# Redesigning a minibinder against Pseudomonas aeruginosa holo-ACP synthase

This site on holo-ACP synthase from Pseudomonas aeruginosa consists mostly of β-strands, where hydrophobic side chains lie among serines, histidines and exposed backbone. A binder has to cover the greasy patches without leaving the polar groups short of partners. Here, a 79-residue minibinder meets the site with two helices. All structures and outcomes described are computed predictions, not measurements.

Target sequence: MPESIIKGHGLDIVDVDEFATLFSGEKITFLSRYFTEKELSATPNDQRRFSRLAGRFAAKEATLKALMTAWGDGVSFTDVEILNHSTGAPWVRLHRKLDALAKDKGISEFHISISHTEKLAVASSIAISAS

Starting binder: HMSKEEKIEQLEEIIESAEESEEELEDVIEELEEELEEVKGDPEERKPVEKLLKKVREFLKQARAARYIAEKQKERLQQ

Predicted starting complex, target first:
């Protein structure tokens, strides 16, 4: 097996109360600017909804940092989709410009870690390639 | 194929990013440790702080590992 080569690292920390204040309310279209339909349907509508969404938000931010690029100019939050394997482990799917960028950098996968409580969400993303 | 110099520059950027993450996490840990001292006599208030502190320390270990790996890869290229 080829040895992994680190291609990027990112971390993001999100205050859950601030996140909930920004994303709370009745406007589903605001959430859809940041999350895909699949991401939203996978998040139960309970009291932990915003801490879970904050975790995905942090994972998107961490992944963008690991790619060493920025939001905007044709790059949106929905271009970083945070999904789960059947085991529950998170993984990332990239779209459009970000998918092309990862391929140009020789990135074969991202290792995502997400944790959240009622107060804080933290995520890390490590971009790696086969040597 | 990236040149040797381009690979080193990329690794230096990774090292810098991990160092910034370590500093941010260390600040959060310090704040949580202060909060833990303020609630030391109340188990109901201590448990959430201890849980969060444990998770934040795990992320600090991850950032340190990323920095270490990038540093070792950089050293290999410079030999």
């Amino acid at each position: 097996m080829p040895e992994s080569i680190i291609k990027g690292h990112g971390l993001d920390i999100v205050d859950v109360d601030e996140f909930a204040t920004l994303f709370s309310g009745e406007k589903i279209t605001f959430l859809s600017r940041y999350f895909t339909e699949k991401e939203l349907s996978a998040t139960p509508n309970d009291q932990r909804r915003f801490s879970r969404l904050a975790g995905r938000f942090a994972a998107k931010e961490a992944t963008l940092k690991a790619l060493m690029t920025a939001w905007g100019d044709g790059v949106s939050f929905t271009d970083v989709e945070i999904l789960n394997h059947s085991t529950g482990a998170p993984w990332v799917r990239l779209h459009r410009k970000l998918d092309a960028l990862a391929k140009d950098k020789g990135i074969s996968e991202f290792h995502i870690s997400i944790s959240h409580t009622e107060k804080l969400a933290v995520a890390s993303s490590i971009a790696i390639s086969a040597s | 194929h990236m040149s040797k110099e381009e690979k080193i520059e990329q690794l230096e950027e990774i090292i810098e990013s991990a160092e910034e993450s370590e500093e941010e996490l260390e600040d959060v840990i310090e704040e949580l440790e202060e909060e833990l001292e303020e609630v030391k006599g109340d188990p109901e208030e201590r448990k959430p702080v201890e849980k969060l502190l444990k998770k934040v320390r795990e992320f600090l270990k991850q950032a340190r590992a990323a920095r270490y790996i990038a540093e070792k890869q950089k050293e290999r290229l410079q030999q």

Each step mutates the parent, meaning the best design so far.

## Step 1: Q73N

Binder Q73, on helix 2, rests against target I5 and hydrogen-bonds to the backbone of I6. With Q73N in place, the binder is predicted to underperform the parent. N73 keeps no lasting contact, probably because its amide sits one methylene short. Glutamine stays.

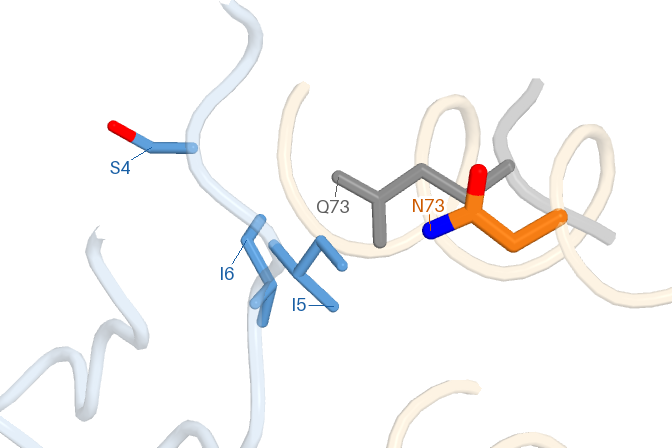
Q73N beside target S4, I5 and I6, with the old side chain gray, the new one orange and target residues blue. The close-ups each come from a single predicted structure, whose polar contacts are dashed; the text counts only contacts that most of the models share.

## Step 2: F59M

Binder F59, on helix 2, covers target L11, S113 to S115 and V122 to S124. When F59M is applied, binding is expected to strengthen. M59 touches only target S113, I114, V122 and A123, so a flexible chain may simply fit better than a rigid ring. This variant becomes the parent.

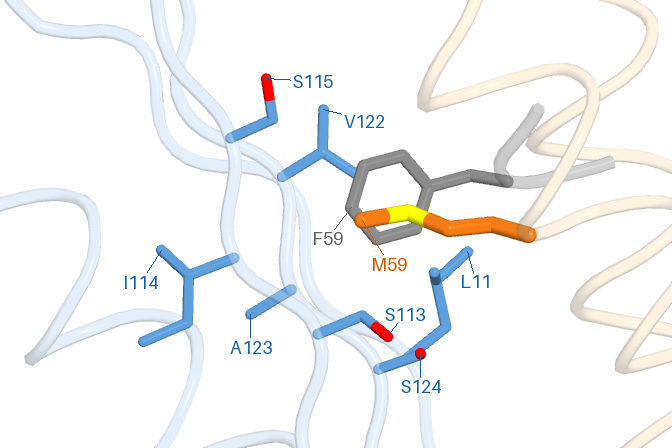
F59M with target L11, S113 to S115 and V122 to S124.

## Step 3: M59V

Binder M59 lies across target S113, I114, V122 and A123. In the prediction, the M59V variant seems to bind far less strongly than the parent. Valine reaches only target V122; it is probably too short, and its β-branching suits helices poorly. Methionine stays.

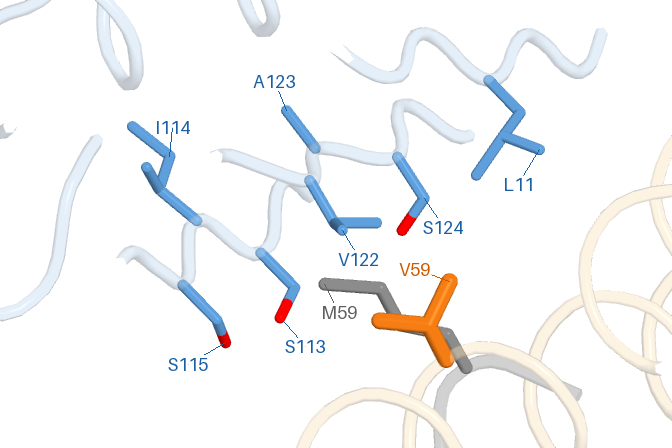
M59V with target L11, S113 to S115 and V122 to S124.

## Step 4: Q73E and R76Q

In this parent, binder Q73 just grazes target S4, while R76, also on helix 2, has no stable contact. For binding, the pair is predicted to be detrimental and is dropped. E73 hydrogen-bonds to target S4 and Q76 remains unengaged, so the contacts do not explain the loss.

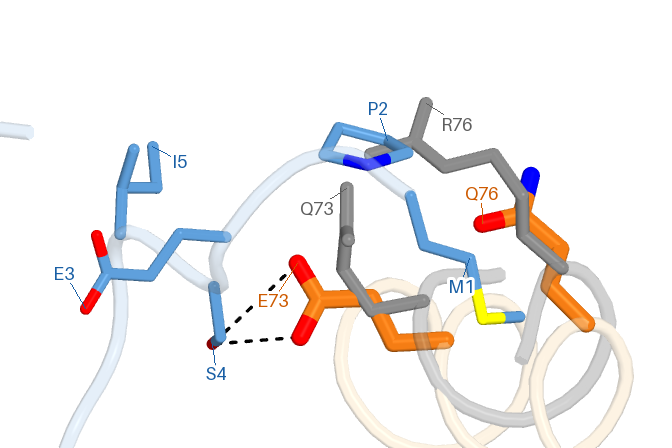
Q73E and R76Q near target M1 to I5.

## Step 5: A18D and Q62S

Binder A18, on helix 1, brushes target H9, and Q62, on helix 2, skims target S113, S124 and I126. With both mutations in place, the binder is predicted to fall far below the parent. Neither new residue can be placed reliably, leaving the cause uncertain, though burying an aspartate could be costly. Both are discarded.

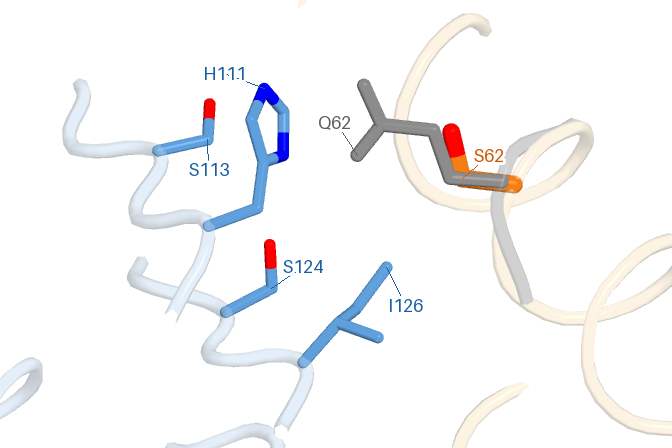
Q62S with target H111, S113, S124 and I126.

## Step 6: M59Y

Binder M59 contacts target S113, I114, V122 and A123. When M59Y is applied, predicted binding weakens sharply. Tyrosine touches target L11, V122 and S124 and hydrogen-bonds to S113 and S115, while binder L52 loses S115. The new bonds may not repay the cost of burying a bulky, polar-tipped ring. The parent stands.

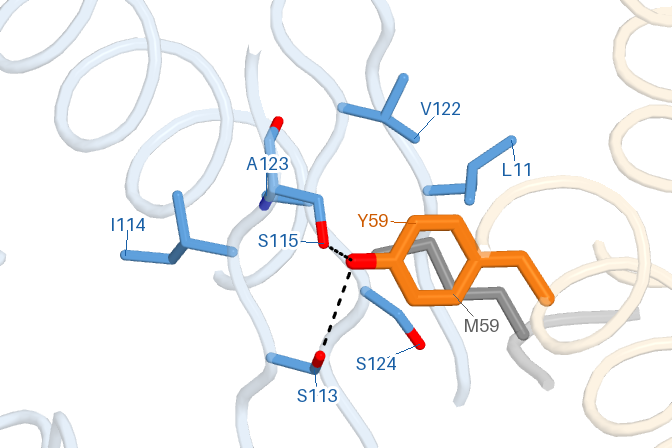
M59Y with target L11, S113 to S115 and V122 to S124.

## Step 7: I14V

Binder I14, on helix 1, sits against target I6, K7 and G8. The I14V variant is predicted to bind about as strongly as the parent. Valine only brushes those residues and target M68, but binder E24 settles onto target L11, perhaps compensating. Isoleucine is retained.

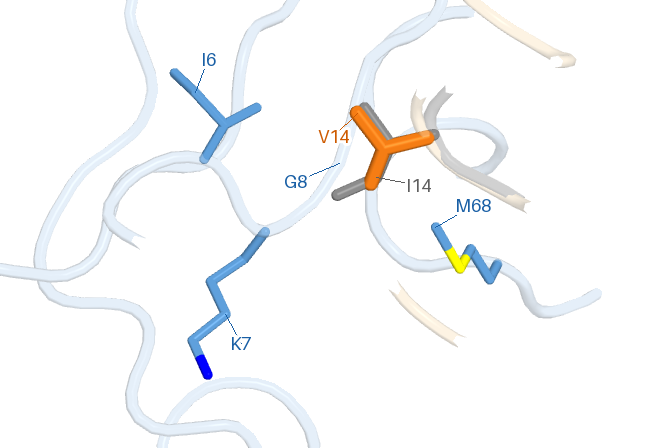
I14V with target I6, K7, G8 and M68.

## Step 8: I14S and E35Q

On binder helix 1, I14 covers target I6 to G8, and E35 lightly touches target K119. For binding, the combination is computed to be highly detrimental. S14 makes only glancing contacts and Q35 none that persist, although binder Q10, A18 and E24 gain some. Lost hydrophobic burial, lost charge attraction or both could be responsible. Neither mutation is kept.

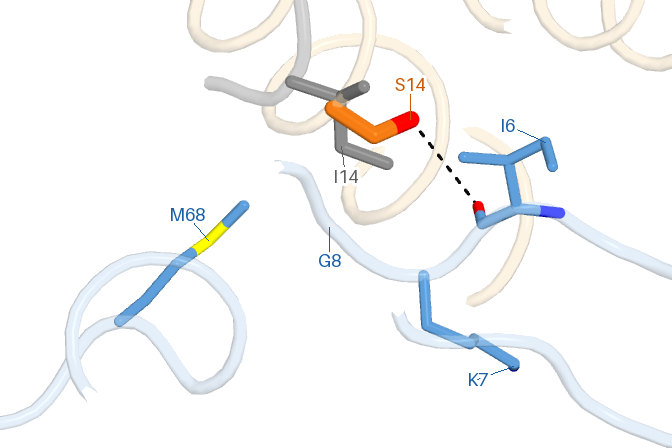
I14S with target I6, K7, G8 and M68.

## Step 9: M59A and A66L

Binder M59 spans target S113, I114, V122 and A123, while A66, further along helix 2, grazes target I6 and H9. With both mutations in place, the binder is expected to underperform the parent badly. A59 disengages, L66 presses on target I6 and H9, and binder I69 loses I6. A gap at 59 or crowding at 66 could explain this. Both are dropped.

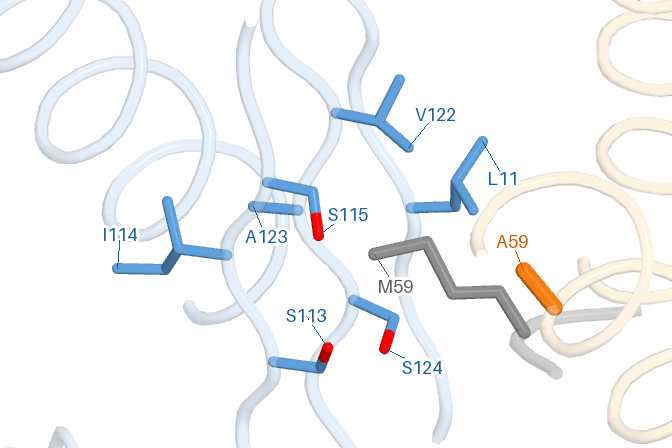
M59A with target L11, S113 to S115 and V122 to S124.

## Step 10: E24V

Binder E24, on helix 1, skims target L11 and I13. When E24V is applied, modelled binding weakens. Valine does nestle against target L11, so the contacts offer no clear reason; its lower helix propensity may contribute. Glutamate stays.

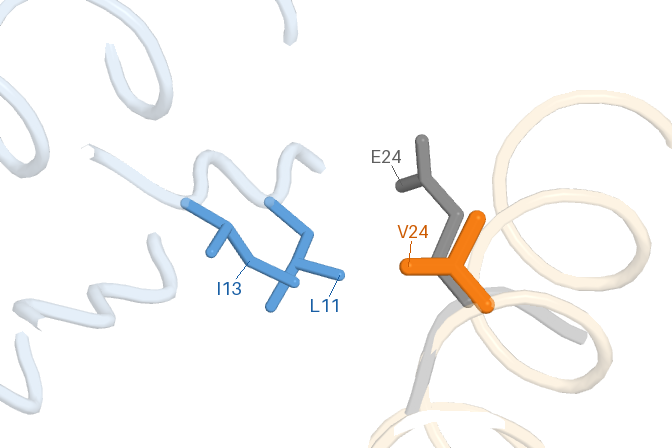
E24V with target L11 and I13.

## Step 11: V28S

Binder V28, on helix 1, lightly touches target I13 and L120. The V28S variant is predicted to bind less strongly than the parent. Serine grazes only I13, suggesting that even loose nonpolar cover helps here. Valine stays.

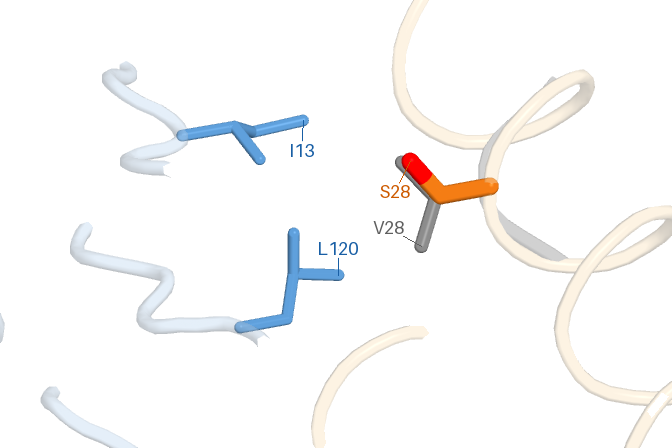
V28S with target I13 and L120.

## Step 12: E13Q and A18F

On binder helix 1, E13 leans on target M68 and A18 brushes target H9. For binding, the pair is predicted to be beneficial. Q13 eases away from M68, while F18 fits against target I6, H9 and I126. The ring plausibly fills a partly hydrophobic patch, but the mutations' effects cannot be separated. Both carry forward.

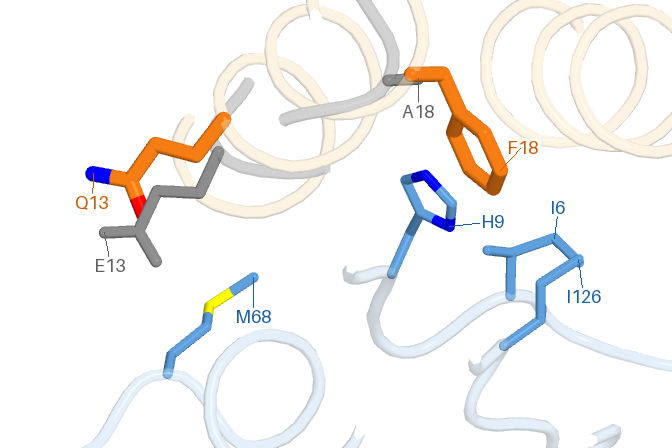
A18F and E13Q with target I6, H9, M68 and I126.

## Step 13: M59A

Binder M59 now rests on target S113, I114 and V122. With M59A in place, the binder is predicted to trail the parent by a wide margin. Alanine holds no lasting contact, and binder L52 loses target S115. Truncation alone is therefore costly, probably because it leaves a cavity. Methionine stays.

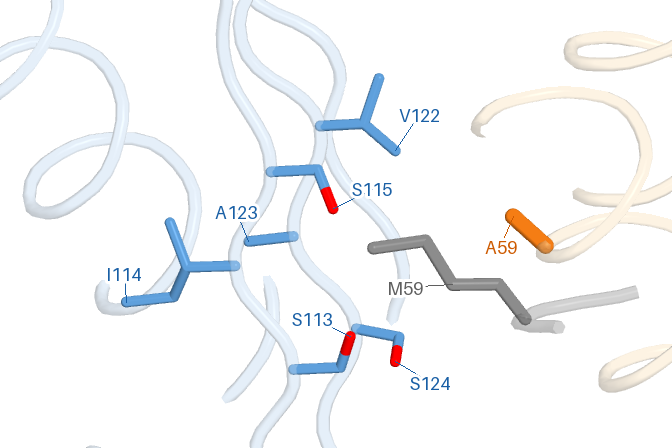
M59A with target S113 to S115 and V122 to S124.

## Step 14: F18P

Binder F18 engages target I6, H9 and I126. When F18P is applied, binding is expected to weaken greatly. Proline keeps only H9 and may also distort helix 1, so the loss need not reflect the missing ring alone. Phenylalanine is retained.

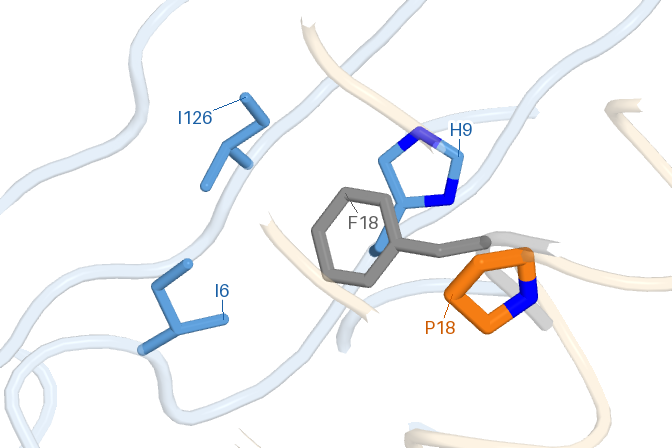
F18P with target I6, H9 and I126.

## Step 15: A66E

Binder A66 sits just within reach of target I6 and I126. In the model, the A66E variant seems to bind far less strongly than the parent. Glutamate presses against both isoleucines, probably burying a charge with no partner. Alanine stays.

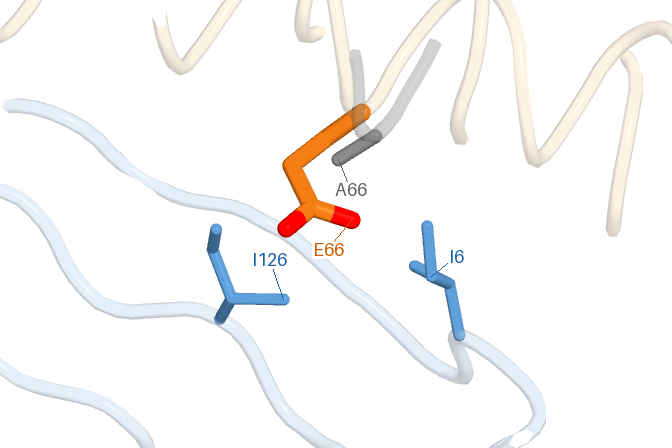
A66E with target I6 and I126.

## Step 16: I14V

In the parent carrying Q13 and F18, binder I14 contacts target I6, K7, G8 and M68. For binding, I14V is predicted to be detrimental. Valine keeps only I6 and K7, and binder Q73 loses target I5. The same mutation is neutral in step 7, so the extra methyl's value seems to depend on its neighbours. Isoleucine stays.

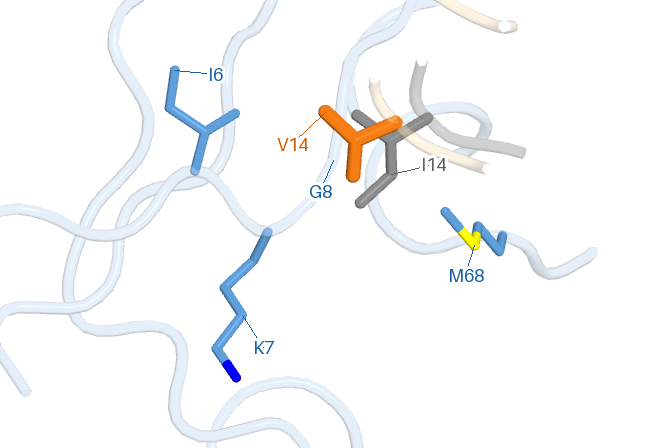
I14V with target I6, K7, G8 and M68.

## Step 17: K55D

Binder K55, on helix 2, lies against target S115. With K55D in place, the binder is predicted to outbind the parent. Aspartate keeps that contact and adds a hydrogen bond to S115, a likely source of the gain, since its short carboxylate side chain is a good acceptor. The mutation is kept.

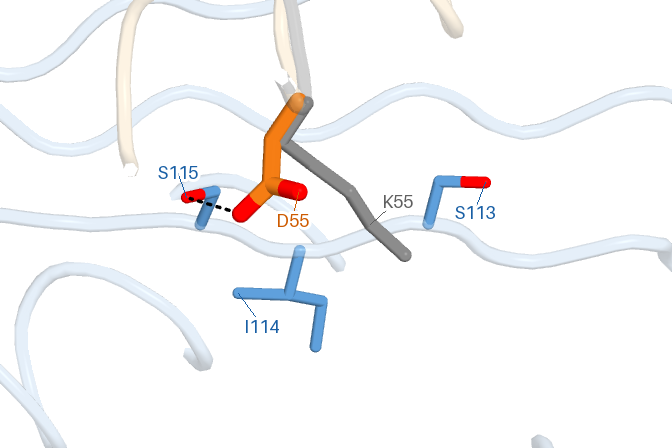
K55D with target S113, I114 and S115.

## The design with E13Q, A18F, K55D and F59M

The best design overall is predicted to bind far better than the start, and its interface is modelled with confidence.

Final binder: HMSKEEKIEQLEQIIESFEESEEELEDVIEELEEELEEVKGDPEERKPVEKLLKDVREMLKQARAARYIAEKQKERLQQ

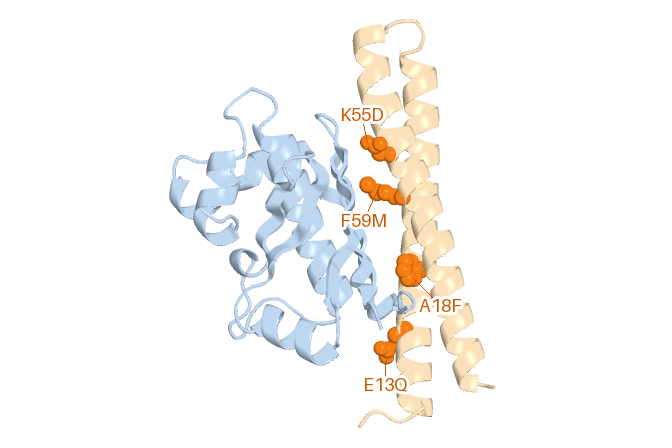
The final complex, with the target pale blue, the binder pale orange and side chains that differ from the start as orange spheres.

## What this target wants

On binder helix 2, the predictions favor methionine at 59, long and flexible enough to lie across target S113, I114 and V122. Phenylalanine does less well, and tyrosine, valine and alanine do far worse. They also favor hydrogen-bonding side chains of suitable reach: aspartate at 55 for target S115, and glutamine at 73 for the backbone of target I6.

On helix 1, they favor nonpolar cover: isoleucine at 14 over target I6 to G8 and M68, valine at 28 near target I13, and phenylalanine at 18, introduced together with Q13, against target I6, H9 and I126. Binder S17, S21, L25, E35, L52, Q62, I69 and A70 also meet the target in the final model, but none is tested alone.

The predictions argue against a carboxylate at binder position 66, proline at 18, serine at 28 and valine at 24. Extra contacts alone are a poor guide, since Y59 and E66 both add them while predicted binding falls sharply.